# Nanobody mutations against a DUF503 domain-containing protein

The site on this DUF503 domain-containing protein from a Poribacteria bacterium mixes acidic side chains, aromatic rings and accessible backbone across several strands and a helix. A binder must cover the nonpolar surface while accommodating the polar groups beside it. All structures and binding effects described here are plausible predictions, and none was measured.

Target sequence: MVVGICTLYLVLPSGSSLKEKRQVVNSIRDRIKSRYNVSIAEVDNHNSIRQITIGIACVSNSLGHARKIMSNIIEFVGQNYIYETFDYEVEII

Starting nanobody: QVQLQESGGGLVQAGGSLRLSCAVSGIIFSTYQMYWYRQAPGKQRELVAIIHSDGLIIYADSAKGRFTISRDNTKNTVYLQMDNLKPEDTAVYYCNASKKFTPYWGQGTQVTVSS

Predicted structure:
């Protein structure tokens, strides 16, 4: 049994509002939950207007499967949202 | 002091090619995510491509199939090969180096594509 952990770091473009940030966070969470069997939440920077920190976890029977899930999520977010910067960290335990 | 120096911009006819370079100093380049952005007059800055420190590459839809991002960690340089250029690719292209929330920006290089 392995646990995949992914942290996403997004900075929204300048001029964003907290309302717009919350809409982006909700969209990411809802669309990822509908596509992948993962746990997902905003885990830091809740009151930041521009900074988004999202944590994602999955349970799998293989390292390769866990990495593929996380890579798919990273590519999905990277291709489907507008941001100033986008970074991530992945760990498989 | 962190410096990002873009080069390789210019005027090119539609269908042509350009290769942009961004030389970086003052950071441990191999640990940073590298980005190309562009901004056309009167428009918001938009992502073109990302190459992450682990080698993952993400392209914006407008860049897929025509642009190629790459990096050379021995030269602390990120590249953007732009092929089959169109007039709508006309913009100032910016290099960015970022780790988590801390970004560094280049000055930009002008790309102009004539019809």

Residues are numbered sequentially along each chain, without an antibody numbering scheme. The starting design served as the first lead, with its CDR1, CDR2, CDR3 and framework all touching the target.

## 1. Tyr35→Arg and Phe101→His

Together, Tyr35→Arg in CDR1 and Phe101→His in CDR3 ranked far worse than the starting design and were dropped. Tyr35 had packed against target Phe86 and hydrogen-bonded to its backbone, while Phe101 had rested on target Tyr9, Val11, Gln51 and Ile52. The variant had no reliable binding pose. Both positions became more polar, but this trial could not separate their effects.

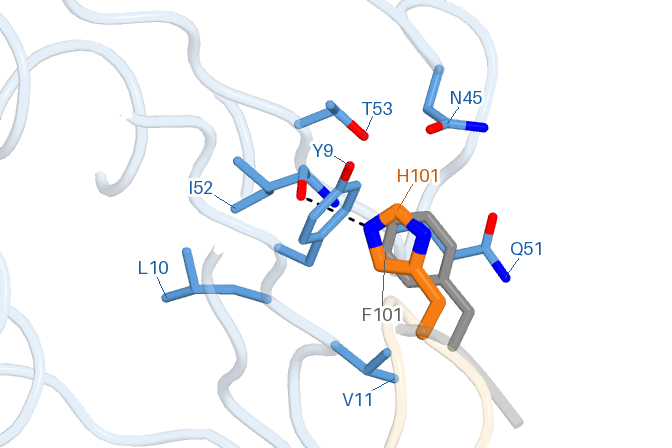
Phe101→His near target Tyr9, Val11, Gln51 and Ile52, with the old side chain gray, the new one orange and target residues blue. These views use one predicted model apiece and draw its polar contacts as dashes; the text goes by what most predictions agree on, which may be fewer bonds.

## 2. Tyr35→Gln

Tyr35→Gln ranked about the same, and the starting design remained the lead. Glutamine only grazed target Phe86, but binder Gln33 picked up a hydrogen bond to that residue's backbone. Binder His52 also bonded to target Asp87, and binder Phe101 reached target Leu10. These gains may have offset the lost tyrosine contacts.

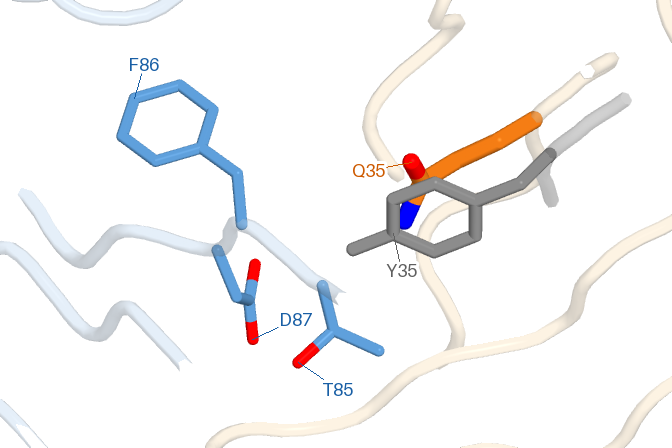
Tyr35→Gln beside target Thr85, Phe86 and Asp87.

## 3. Ile58→Val and Phe101→Ile

Combining Ile58→Val in CDR2 with Phe101→Ile gave a design that ranked far worse and was discarded. Ile58 had lain against target Gly78 and Phe86, and Phe101 against the patch around target Tyr9. With both side chains smaller, though still hydrophobic, the complex could not be modelled with confidence, and neither mutation could be singled out.

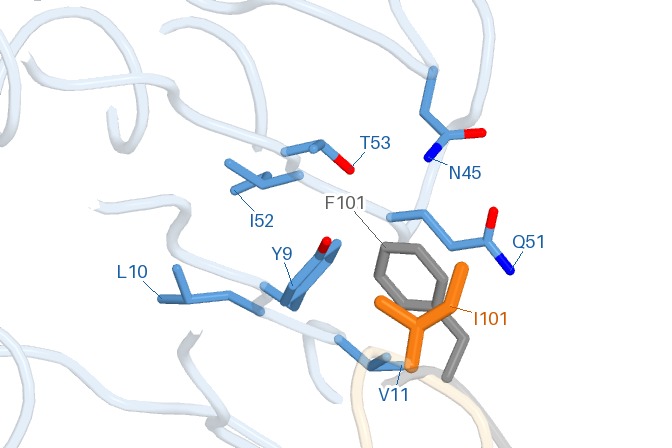
Phe101→Ile near target Tyr9, Val11, Gln51 and Ile52.

## 4. Leu56→Lys

Leu56→Lys in CDR2 ranked better and became the current lead. Leucine had packed against target Ile74, Glu75 and Tyr88. Lysine kept that packing and added a salt bridge to Glu75 and a hydrogen bond to Ser71, both on the target helix. It probably suited the site because its hydrocarbon stem could stand in for leucine while its charged tip met polar partners. Elsewhere, binder Lys64 bonded to target Gln79, and binder Ile50 left target Phe86.

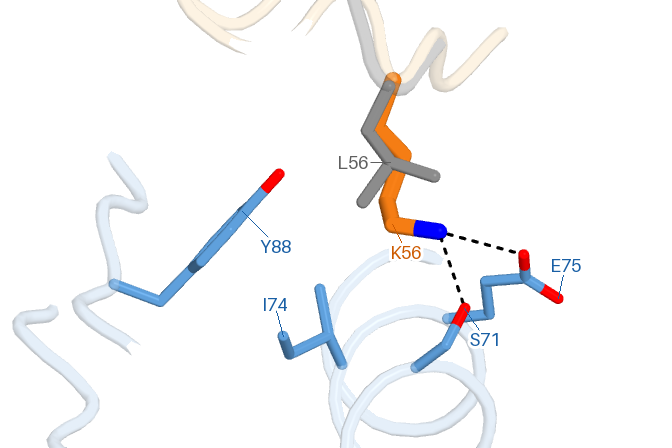
Leu56→Lys among target Ser71, Ile74, Glu75 and Tyr88.

## 5. Phe101→His

On its own, Phe101→His ranked far worse than the current lead and was rejected. Phenylalanine had covered target Tyr9, Val11 and Gln51, whereas histidine yielded no dependable pose. A smaller, polar ring appeared to be a poor match for this partly hydrophobic patch, which may also account for trial 1.

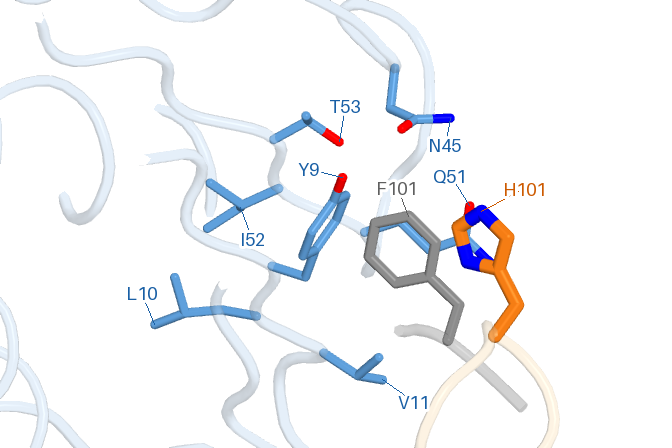
Phe101→His laid onto the earlier design's pose, near target Tyr9, Val11 and Gln51.

## 6. Tyr35→Val

With Tyr35→Val the design ranked worse, so the lead was unchanged. Tyrosine had touched target Thr85 and bonded to the backbone of target Phe86, but valine made no lasting contact. Binder Gln33 again took over the backbone bond, and binder Tyr37 and Ile50 gained packing on target Tyr83 and Phe86, respectively. However, Tyr37 lost its bond to the backbone of target Glu84, and binder Leu47 and Ile50 left Tyr83. These wider losses may explain why valine fared worse than glutamine had.

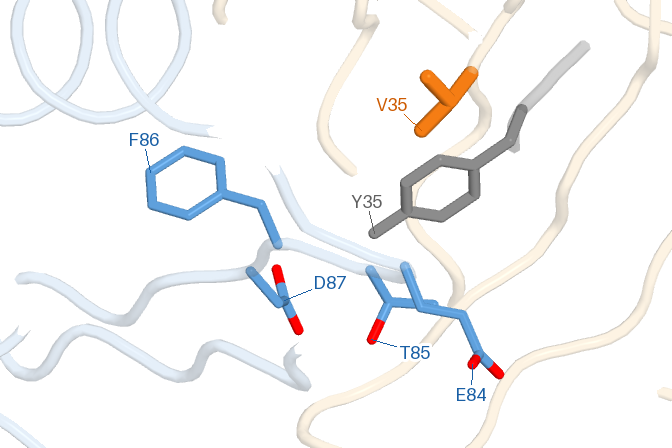
Tyr35→Val beside target Glu84, Thr85, Phe86 and Asp87.

## 7. Phe101→Ile

Phe101→Ile alone ranked far worse and was set aside. Where the ring had met target Tyr9, Val11 and Gln51, isoleucine left the binder without a credible pose. Hydrophobicity was evidently insufficient, and branching close to the backbone may have been the obstacle.

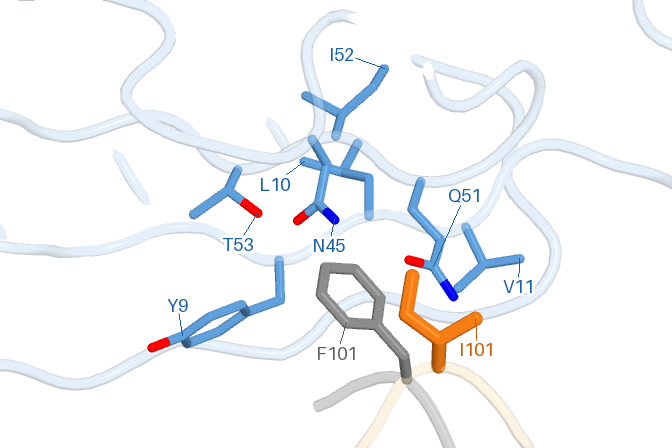
Phe101→Ile laid onto the earlier design's pose, near target Tyr9, Val11 and Gln51.

## 8. Tyr35→Ser and His52→Phe

Tyr35→Ser paired with His52→Phe in CDR2 ranked better, and both were carried forward. Serine gave up tyrosine's contacts with target Thr85 and Phe86. Histidine had bonded to the Phe86 backbone and packed on target Tyr88, whereas phenylalanine packed on both of these aromatic residues. Binder Gln33 moved its hydrogen bond from target Asp87 to the Phe86 backbone, and binder Phe101 gained target Leu10 and Asn45. Better nonpolar packing at binder position 52 was a plausible cause, but neither mutation was tested alone.

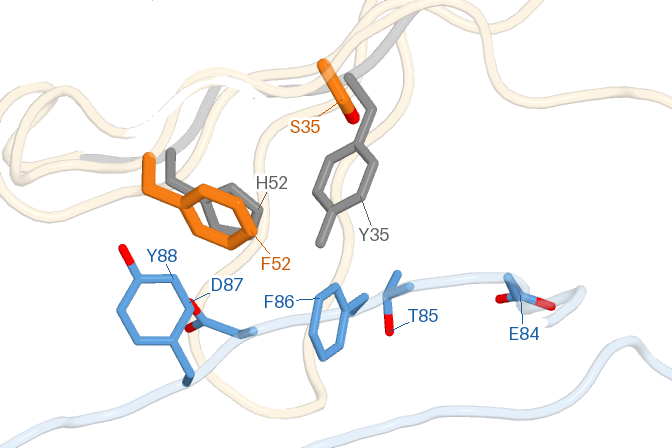
His52→Phe and Tyr35→Ser along the target strand from Glu84 to Tyr88.

## 9. Lys99→Arg

The ranking was essentially unchanged by Lys99→Arg in CDR3, which was not kept. Both side chains only brushed target Asp87, so exchanging one positive group for another probably altered little.

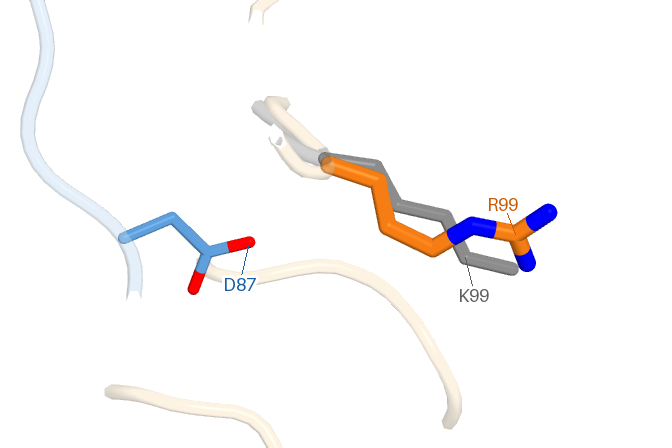
Lys99→Arg near target Asp87.

## 10. Gln33→Val

Gln33→Val in CDR1 ranked better, making this variant the current lead. Glutamine's hydrogen bond to the backbone of target Phe86 gave way to valine packing against target Asp87. Binder Ile58 lost contact with Phe86, and binder Phe101 with target Asn45. The contacts did not readily explain the gain, although a compact side chain may cost less to immobilize and strip of water than a flexible amide.

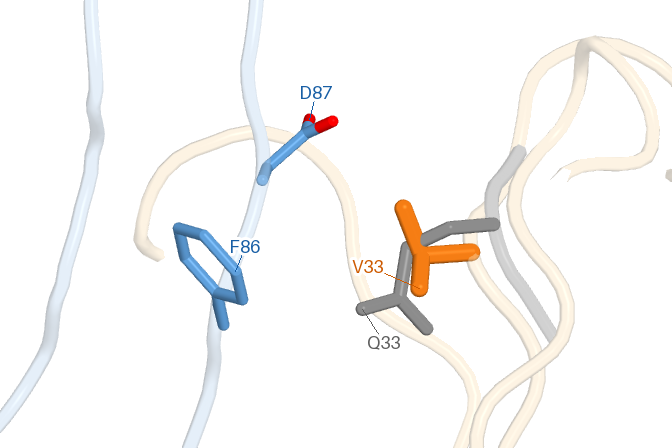
Gln33→Val beside target Phe86 and Asp87.

## 11. Tyr59→Phe

Tyr59→Phe, at the end of CDR2, ranked level with the current lead and was not adopted. Either ring made only marginal contact with target Gln79, suggesting that the hydroxyl contributed little. New packing between binder Ile58 and target Ile74 brought no evident benefit.

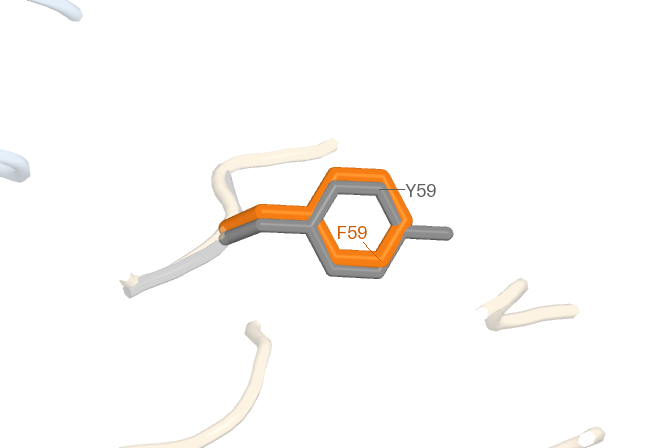
Tyr59→Phe, with no target residue close enough to be drawn.

## 12. Ile58→Phe

The Ile58→Phe variant ranked far worse and went no further. Isoleucine had sat on Gly78 and Gln79 of the target helix, and phenylalanine extended this to target Ile74, Glu75 and Phe86. Meanwhile, binder Pro103 and Trp105 lost their packing on target Thr85 and Glu84. The bulkier ring may have shifted the binder, gaining local contact at the expense of another part of the interface.

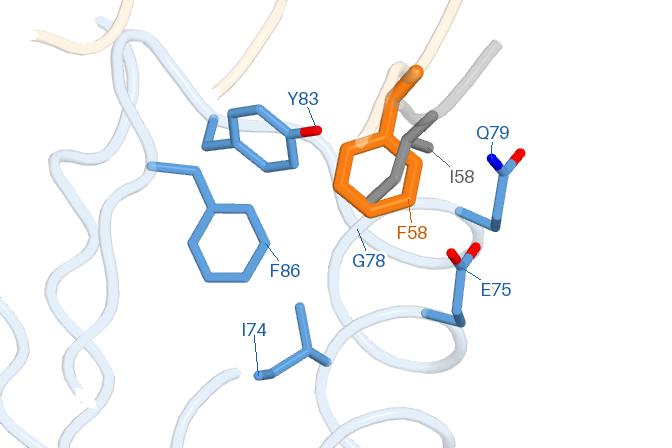
Ile58→Phe near target Ile74, Glu75, Gly78, Gln79 and Phe86.

## 13. Phe101→Leu

Phe101→Leu ranked about the same, leaving phenylalanine in the lead. Leucine retained target Tyr9, Val11 and Gln51 while giving up target Leu10 and Ile52, so an aromatic ring was not essential here. Like phenylalanine, leucine is nonpolar and branches one carbon farther out than isoleucine. That shape may explain its tolerance, although isoleucine was tested on earlier leads.

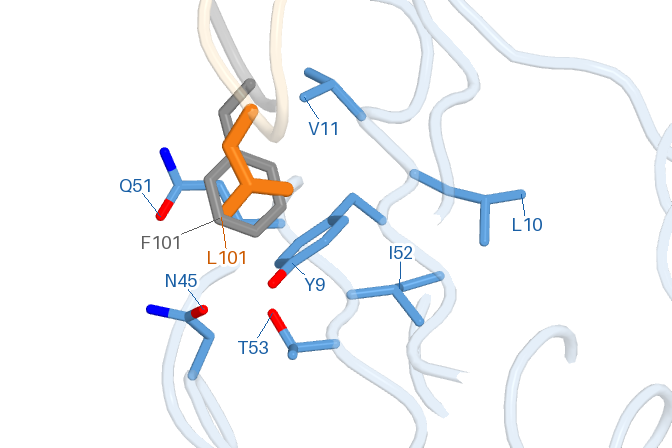
Phe101→Leu near target Tyr9, Leu10, Val11, Gln51 and Ile52.

## 14. Ile50→Val and Phe52→Asn

The CDR2 pair Ile50→Val and Phe52→Asn ranked far worse and was abandoned. Ile50 had packed on target Tyr83 and Phe86, and Phe52 on target Phe86 and Tyr88. No trustworthy pose emerged for the variant. Reduced nonpolar cover over these aromatic residues was a likely cause, though each mutation's share was unknown.

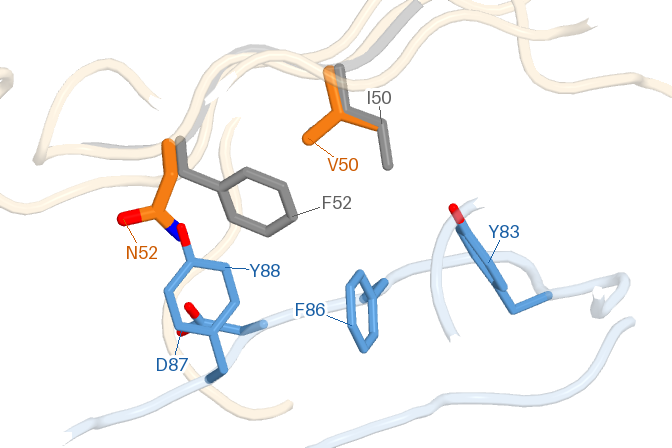
Phe52→Asn and Ile50→Val near target Tyr83, Phe86 and Tyr88.

## 15. Phe101→Asn

Phe101→Asn ranked worse and was not retained. Asparagine lost target Leu10 and Ile52 but kept target Tyr9, Val11 and Gln51, just as leucine had. Since the two are similar in shape, the difference pointed to the cost of placing a polar amide on this patch.

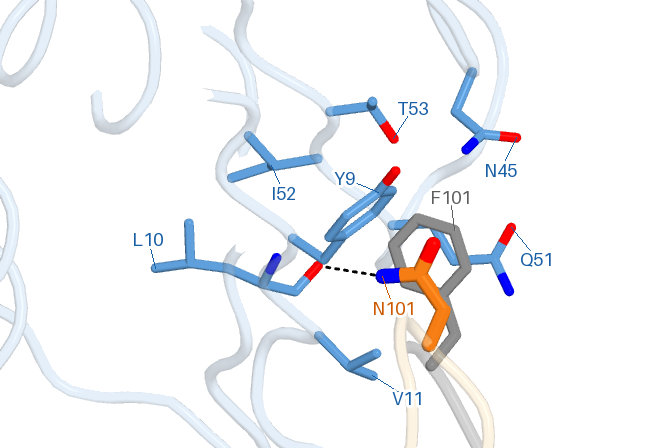
Phe101→Asn near target Tyr9, Leu10, Val11, Gln51 and Ile52.

## 16. Ile58→Thr

After Ile58→Thr the design ranked far worse, and the current lead stood. Threonine still touched target Gly78 and Gln79, but binder Lys56 lost its salt bridge to target Glu75. The smaller, more polar side chain may have seated CDR2 less well against the helix, although the contacts only partly explained so large a drop.

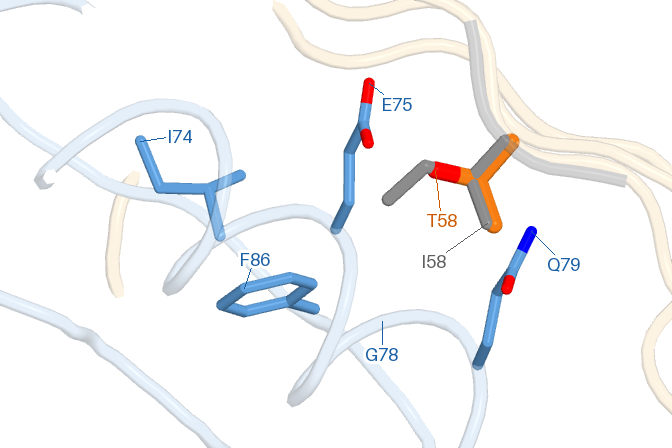
Ile58→Thr near target Ile74, Glu75, Gly78 and Gln79.

## The final design

The best design came from trial 10 and carried Gln33→Val, Tyr35→Ser, His52→Phe and Leu56→Lys. It ranked far better than the starting nanobody, and its interface was predicted with confidence.

Final sequence: QVQLQESGGGLVQAGGSLRLSCAVSGIIFSTYVMSWYRQAPGKQRELVAIIFSDGKIIYADSAKGRFTISRDNTKNTVYLQMDNLKPEDTAVYYCNASKKFTPYWGQGTQVTVSS

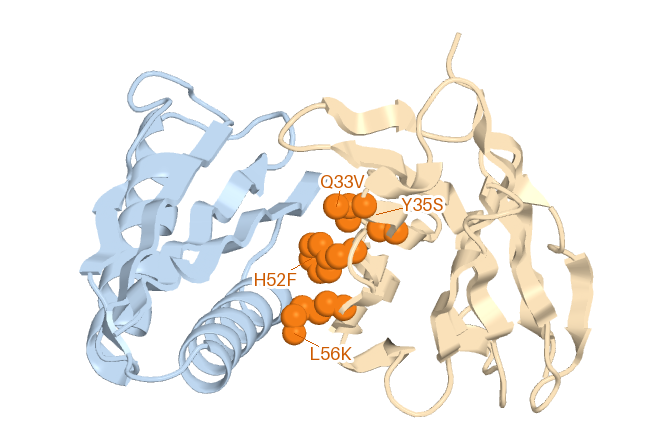
The final complex, with the target pale blue, the binder pale orange and side chains that differ from the start as orange spheres.

## What the target wants from a binder

The predictions favor nonpolar cover for the target's aromatic residues, supplied by binder Leu47, Ile50 and Phe52 across target Tyr83, Phe86 and Tyr88. Binder position 101 suited phenylalanine or leucine against target Tyr9, Val11 and Gln51. On the helix, lysine at binder position 56 combined packing with a salt bridge to target Glu75, while isoleucine at 58 fitted over target Gly78 and Gln79.

Along the acidic target strand, the predictions favor compact valine at binder position 33, beside Asp87. Binder position 35 needed no direct contact when serine accompanied Phe52. Binder Tyr37, Asp54, Lys100 and Trp105 hydrogen-bonded to this strand, and Lys100 also paired with target Glu89, but none was varied.

The predictions argue against histidine, asparagine or isoleucine at binder position 101, phenylalanine or threonine at 58, valine at 35, and shrinking 50 and 52 together. Conservative changes at the peripheral binder positions 59 and 99 offered no predicted gain.